The starting design was a nanobody (VHH) of 121 residues, modelled against a Rieske domain-containing protein from Bacteroidota.

Target sequence, possibly one domain of the protein: MILSKEYNWHWLAKSKEEIDFGKYDIIQIGIAEKIICLAKFKDGLYAYQALCPHAGAKMVMGYIDAQGNAVCPLHRFKFALKNGYNVTGEGYNMKIYPIQINDEGVFVGFRG

Starting design: QVQLQESGGGLVQAGGSLRLSCAASGRGFSNFAMGWFRQAPGKEREFVAAISWNGGTTNYADSVKGRFTISRDNAKNTVYLQMNSLKPEDTAVYYCAASISVDVERRAQYWGQGTQVTVSS

This is the structural model for those sequences.
Amino acid sequence: MILSKEYNWHWLAKSKEEIDFGKYDIIQIGIAEKIICLAKFKDGLYAYQALCPHAGAKMVMGYIDAQGNAVCPLHRFKFALKNGYNVTGEGYNMKIYPIQINDEGVFVGFRG
Amino acid sequence: QVQLQESGGGLVQAGGSLRLSCAASGRGFSNFAMGWFRQAPGKEREFVAAISWNGGTTNYADSVKGRFTISRDNAKNTVYLQMNSLKPEDTAVYYCAASISVDVERRAQYWGQGTQVTVSS
Repeated sequence: MILSKEYNWHWLAKSKEEIDFGKYDIIQIGIAEKIICLAKFKDGLYAYQALCPHAGAKMVMGYIDAQGNAVCPLHRFKFALKNGYNVTGEGYNMKIYPIQINDEGVFVGFRG
Repeated sequence: QVQLQESGGGLVQAGGSLRLSCAASGRGFSNFAMGWFRQAPGKEREFVAAISWNGGTTNYADSVKGRFTISRDNAKNTVYLQMNSLKPEDTAVYYCAASISVDVERRAQYWGQGTQVTVSS
């Protein structure tokens, strides 16, 4: 297992196939002292802050668009899943958390 | 892999009490929301109670509020269901469930094998 040392890594599942999204693309998970969103897009798995950085709307109530952006349910601000940048230009960035997948499982990293 | 095992079921008189335990083995218990469900013969499985990964939030089906209490001990990888003022309508197989999702009621990933609770009138 080769995980970056700049993060505290938390195990989520044995594999990404064990994660039950049901018929949705986004779920909320509780881990350590945080609630975060976990989203699927194409073959990728992404983690990000639970509340929209603009007005605190629950991002889980939004959606993932065809370009791989998380869309806030309240004001439709868009944030790229890969880096959290605000692609609609309102000046708010979304915090993302790295995902690593290896032989030991699926992990999310928080800076310590 | 996550495995869940219920215990503490049995026969009890109406008005009595029973405490169910669910022991988890495997990785990640402290990150799971945990829940209890039940299924009576001929009925669909129904939600009973849930507790957040850190124990900070609980919720209950209306039919058990005030009578049942869910709790957890993350050091022992165990979740409990204290059942008081039992009624014959509580007779069912009780299942423990786990999910990394905060919504274990709708997103349960792992299930125990169940323990029978029978409440005699």

Nothing was measured in a lab; every structure and outcome was a computed prediction. Numbering runs sequentially along each chain and follows no antibody scheme.

All three binding loops met the target. In CDR1, R27 lay against target W11 and F107, while N31 hydrogen-bonded to the backbone of target W11. In CDR2, W53 rested on target G30, I31, K34 and I35. In CDR3, I100 touched target I19 and I29, and S101 and V102 bonded to the backbone of target Q28. Further along, R107, Q109 and Y110 met the acidic stretch from target E18 to Y24.

## Round 1: R106->L

When R106->L was introduced, the predicted complex was weaker. The arginine had only grazed target D20, and leucine found no steady partner. Losing a positive charge near an acidic surface may have mattered even without close contact. The starting design remained the baseline.

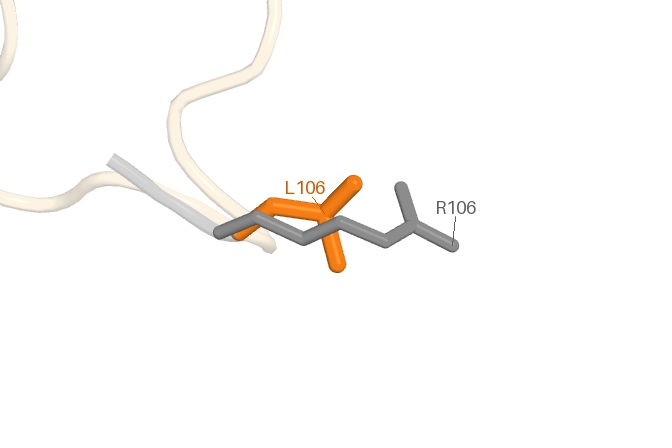
R106->L, with no target residue near enough to draw; close-ups show the old side chain in gray, the new in orange and target residues in blue. In every panel, a dashed line is a polar contact in that particular model; the text follows the consensus of the predictions, so the two can differ.

## Round 2: N31->D

All told, the N31->D variant was predicted to bind far more weakly and was dropped. Aspartate stayed against target I31 but exchanged the bond to the target's W11 backbone for bonds to its H10 and A32 backbone. New contacts elsewhere, including a salt bridge from binder R27 to target E104, did not compensate. Asparagine's side chain can donate a hydrogen bond and aspartate's cannot, which may explain the loss.

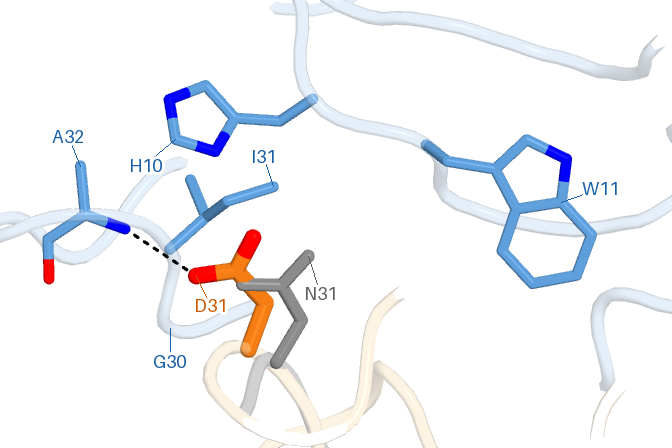
N31->D with target H10, W11, I31 and A32.

## Round 3: R27->T

The R27->T variant, set against the baseline, was a far weaker predicted binder and was discarded. Arginine had lain against the target's aromatic W11 and F107. With the short, branched threonine, the binder could not be placed reliably, leaving no new contacts to interpret.

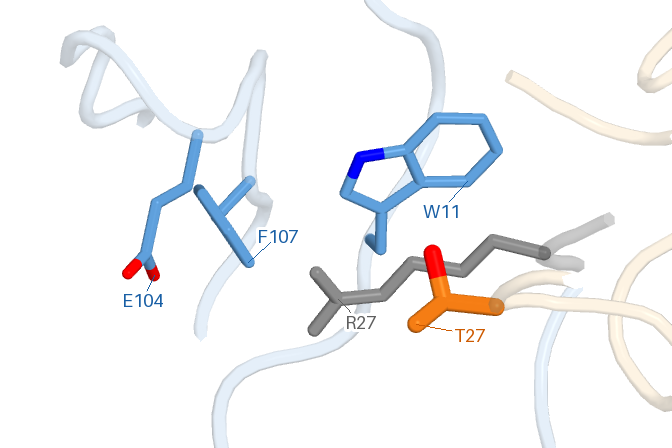
R27->T with target W11, E104 and F107.

## Round 4: R27->K and V102->A

With R27->K and V102->A, the modelled grip loosened sharply, and neither was kept. No trustworthy pose emerged. Lysine lacks the flat guanidinium group that suits rings such as target W11, and alanine offers less surface to target Q28 and I29, but the two effects could not be separated.

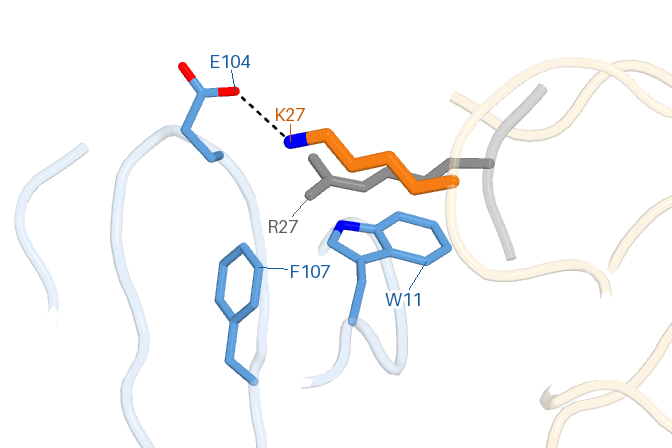
R27->K with target W11, E104 and F107.

## Round 5: G56->R and R107->L

With G56->R and R107->L, the predicted association improved, and both entered the baseline. Where glycine had made no steady contact, R56 formed a salt bridge with target E33. Binder position 107 shifted from target D20, F21 and Y24 to Y24 and I27, plausible partners for a hydrophobic leucine. Binder Y110 lost its bond to target E18. Neither substitution was tested alone, so neither could take the credit.

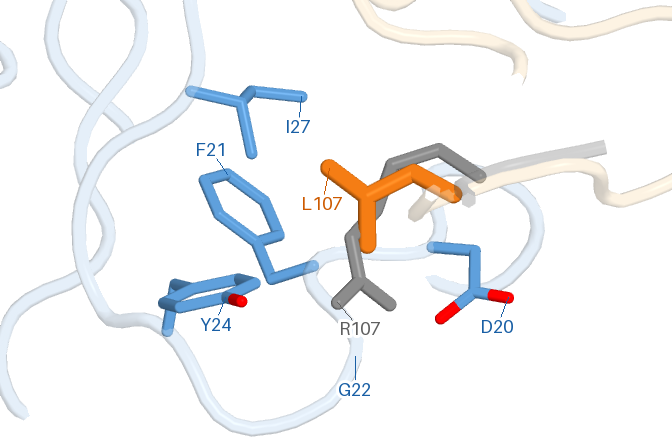
R107->L with target D20, F21, Y24 and I27.

## Round 6: V102->Q

When V102->Q was introduced, the computed complex was tighter, and this became the baseline. Glutamine preserved the backbone pairing with target Q28 and the packing against Q28 and I29, while also reaching target G30. The longer side chain may have resettled the loop: binder S101 gained target I27, binder R106 gained target Y24, and binder I100 moved from target I19 and I29 to L12.

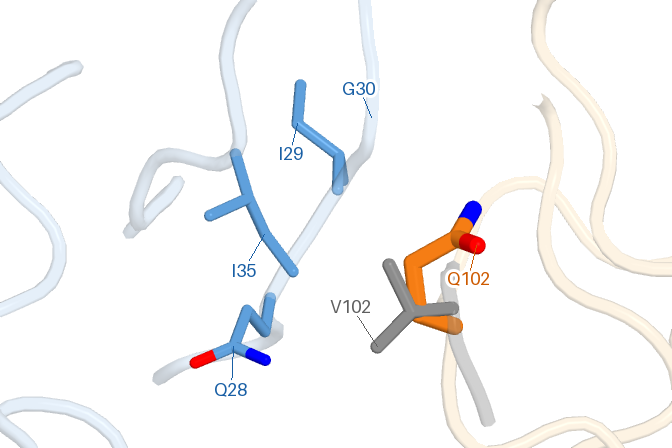
V102->Q with target Q28, I29, G30 and I35.

## Round 7: L107->I and Y110->P

Overall, the variant with L107->I and Y110->P was predicted to bind more weakly and was set aside. In the baseline model, L107 lay on target D20 and F21, and Y110 brushed target E18. Neither replacement held a contact, and binder Q109 lost its hold on target E18 and D20. Either isoleucine's branching or proline's rigidity could have distorted the loop.

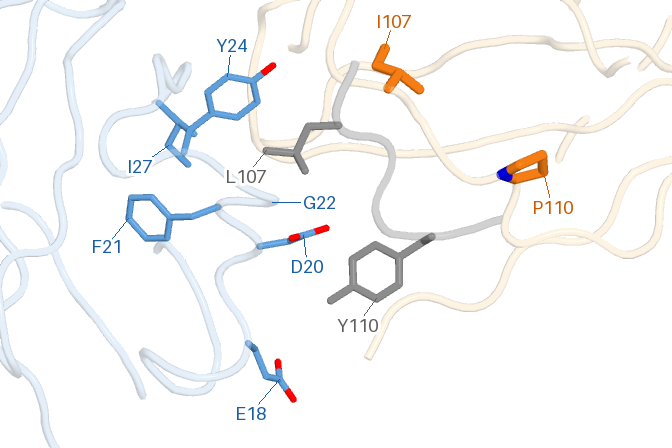
L107->I and Y110->P with target E18, D20, F21 and Y24.

## Round 8: R27->Y

The R27->Y variant was a weaker predicted binder than the baseline, which stood. Tyrosine met target W11 just as arginine had, so the contacts did not explain the decline. The missing positive charge was one possible cause.

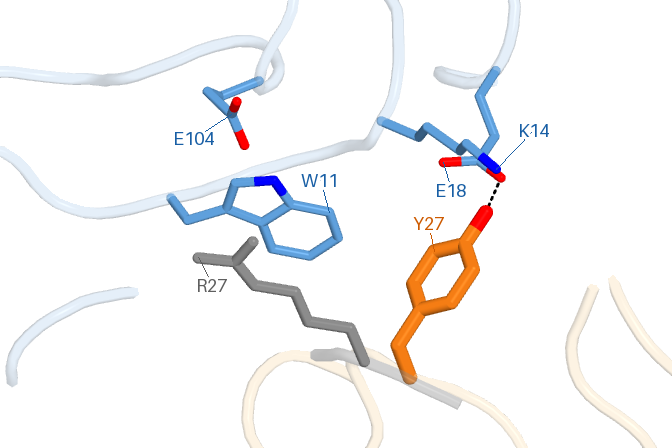
R27->Y with target W11, K14, E18 and E104.

## Round 9: Q109->R

The modelled grip of the Q109->R variant tightened, making it the new baseline. Glutamine had bonded to the target's E18 backbone and touched its D20. Arginine formed salt bridges with both and bonded to the backbone of target E17. A long, positive side chain probably suited this cluster of acids. Binder Q1 also gained a bond to the backbone of target K14.

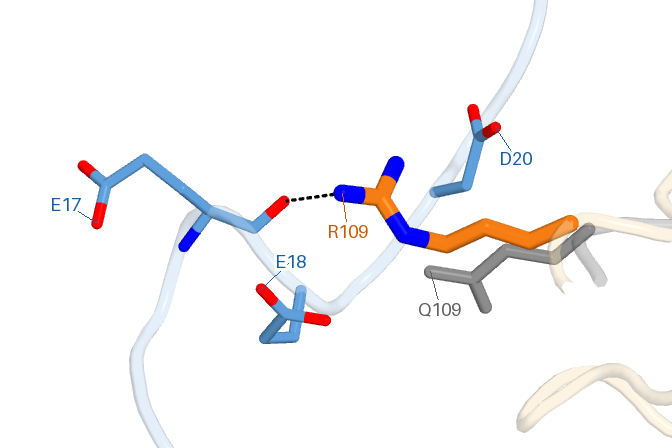
Q109->R with target E17, E18 and D20.

## Round 10: S101->T

With S101->T, the predicted association deteriorated greatly, so serine stayed. Threonine still touched target I27 and added a bond to the target's Q28 backbone, but binder I100 and Q102 lost their packing against target I19 and Q28, respectively. The extra methyl group may have displaced its neighbours.

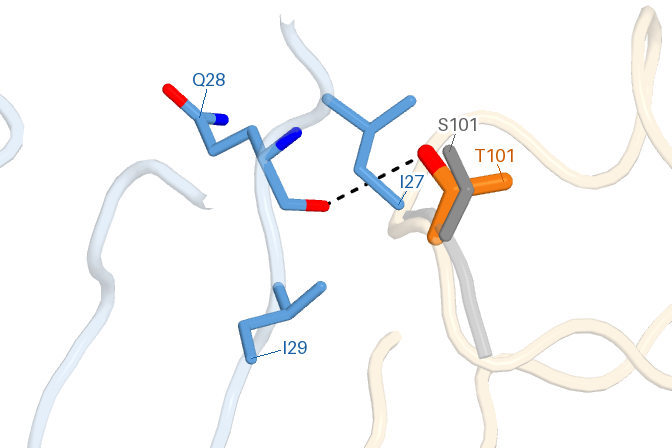
S101->T with target I27, Q28 and I29.

## Round 11: Y110->N

When Y110->N was introduced, the modelled complex was weaker, and the baseline was unchanged. Tyrosine had been hydrogen-bonded to target E18 in this baseline, whereas asparagine, probably too short to reach, made no lasting contact. Binder R109 also lost its packing against that glutamate.

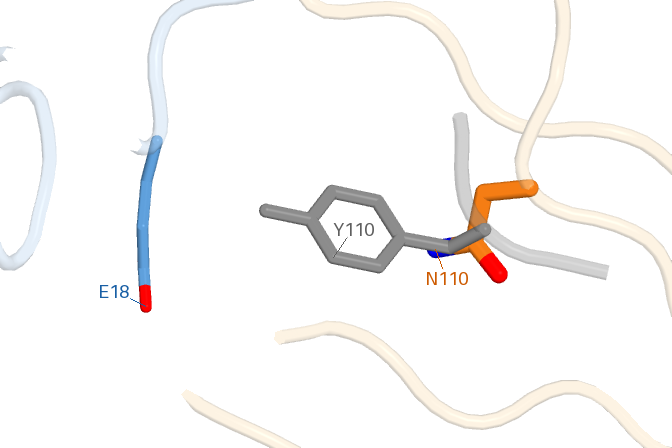
Y110->N with target E18.

## Round 12: I100->P

All told, the I100->P variant bound far more weakly in the prediction and was dropped. Isoleucine had nestled among target L12, E18 and I19, but with proline the binder's placement was uncertain. Proline reaches less far and constrains the backbone, so it may have disrupted both packing and loop shape.

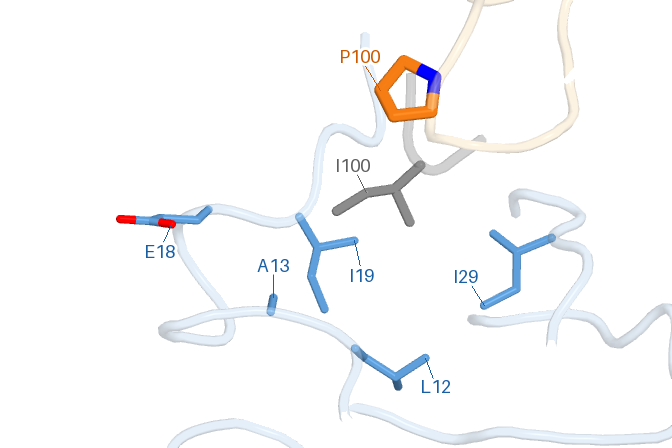
I100->P with target L12, E18, I19 and I29.

## Round 13: R27->N

The R27->N variant, compared with the baseline, was a weaker predicted binder and was not kept. Asparagine still touched target W11, while binder Q102 lost its packing against target Q28. A short, neutral amide apparently could not stand in for arginine.

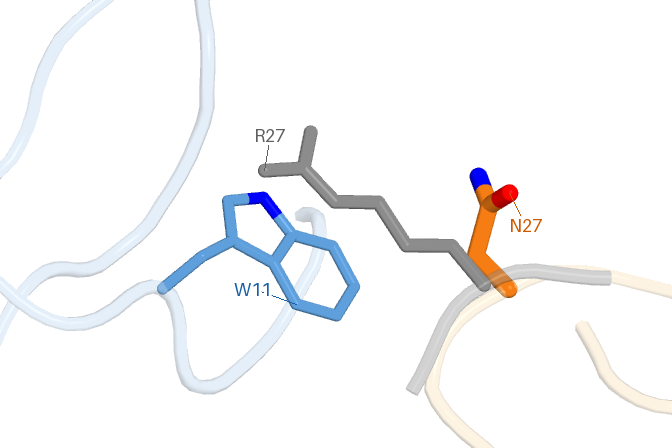
R27->N with target W11.

## Round 14: R27->M

The computed grip of the R27->M variant loosened greatly, and arginine was retained. Methionine also met target W11, and binder Q102 again lost its packing against target Q28. A long side chain alone seemed insufficient, though the contacts did not explain why this loss exceeded asparagine's.

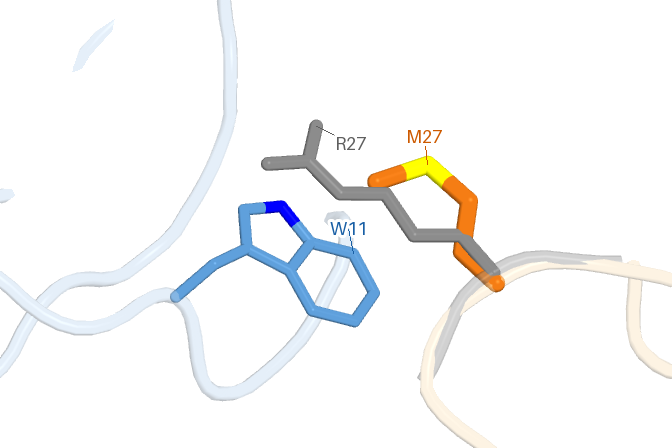
R27->M with target W11.

## Round 15: I100->L

With I100->L, the predicted association seemed to hold, and the baseline kept isoleucine. Leucine stayed on target I19 and traded target L12 and E18 for I29. This largely hydrophobic patch appeared to accept either aliphatic shape.

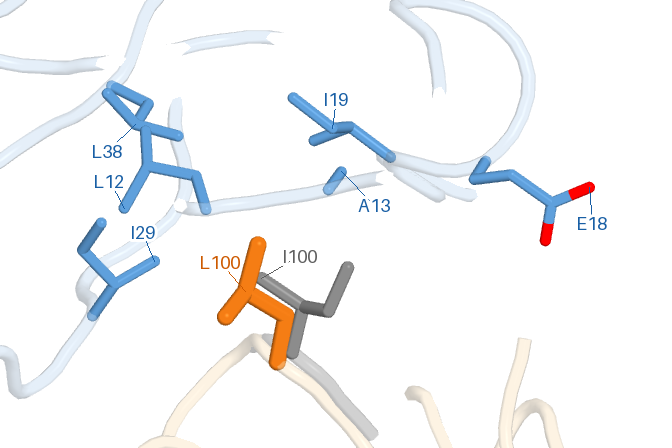
I100->L with target L12, E18, I19 and I29.

## Round 16: R27->W

When R27->W was introduced, the predicted complex was weaker, and the baseline stood. Tryptophan spread beyond target W11 to A13, K14 and E18, while binder Q1 lost its bond to the target's K14 backbone. Broader contact apparently did not replace arginine's combination of charge and shape.

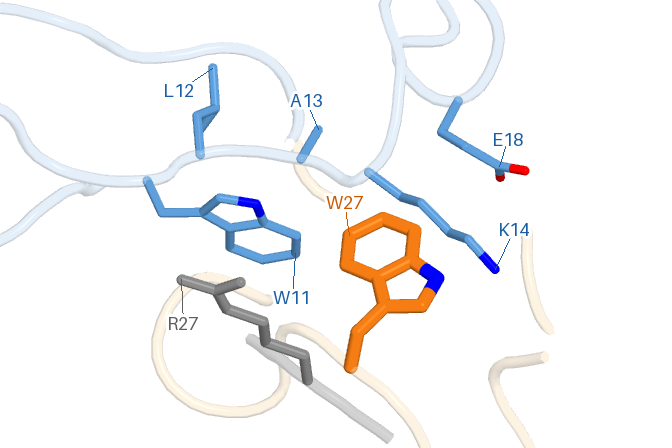
R27->W with target W11, A13, K14 and E18.

## The final design

The best design came from round 9 and carried G56->R, V102->Q, R107->L and Q109->R. It was predicted to bind far better than the start, with a confidently modelled interface.

Final sequence: QVQLQESGGGLVQAGGSLRLSCAASGRGFSNFAMGWFRQAPGKEREFVAAISWNGRTTNYADSVKGRFTISRDNAKNTVYLQMNSLKPEDTAVYYCAASISQDVERLARYWGQGTQVTVSS

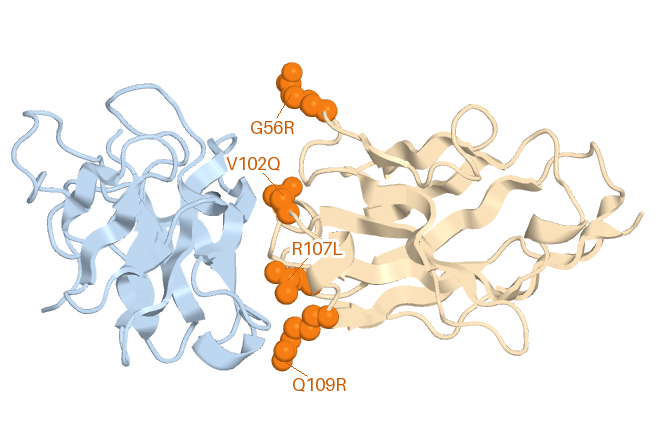
The whole final complex, with the target in pale blue, the binder in pale orange and side chains that differ from the start as orange spheres.

## What this target wants

The predictions favored a CDR3 that pairs with the target's strand at Q28 and brings positive charge to its acidic patch. On the binder, that meant isoleucine or leucine at 100 against target I19, a small serine at 101, and glutamine at 102 along the strand. Arginine at 109 bridged target E18 and D20, supported by tyrosine at 110. Binder R56 and L107 were favored as a pair, although the salt bridge to target E33 came and went and was absent from the final model.

In CDR1, the predictions favored arginine at 27 against target W11 over every replacement tried, and asparagine at 31 bonding to that residue's backbone. In CDR2, W53 covered target G30, K34 and I35 but was never varied.

The binder changes to avoid, by these predictions, were proline at 100, threonine at 101, aspartate at 31, asparagine at 110, leucine at 106 and the loss of arginine at 27.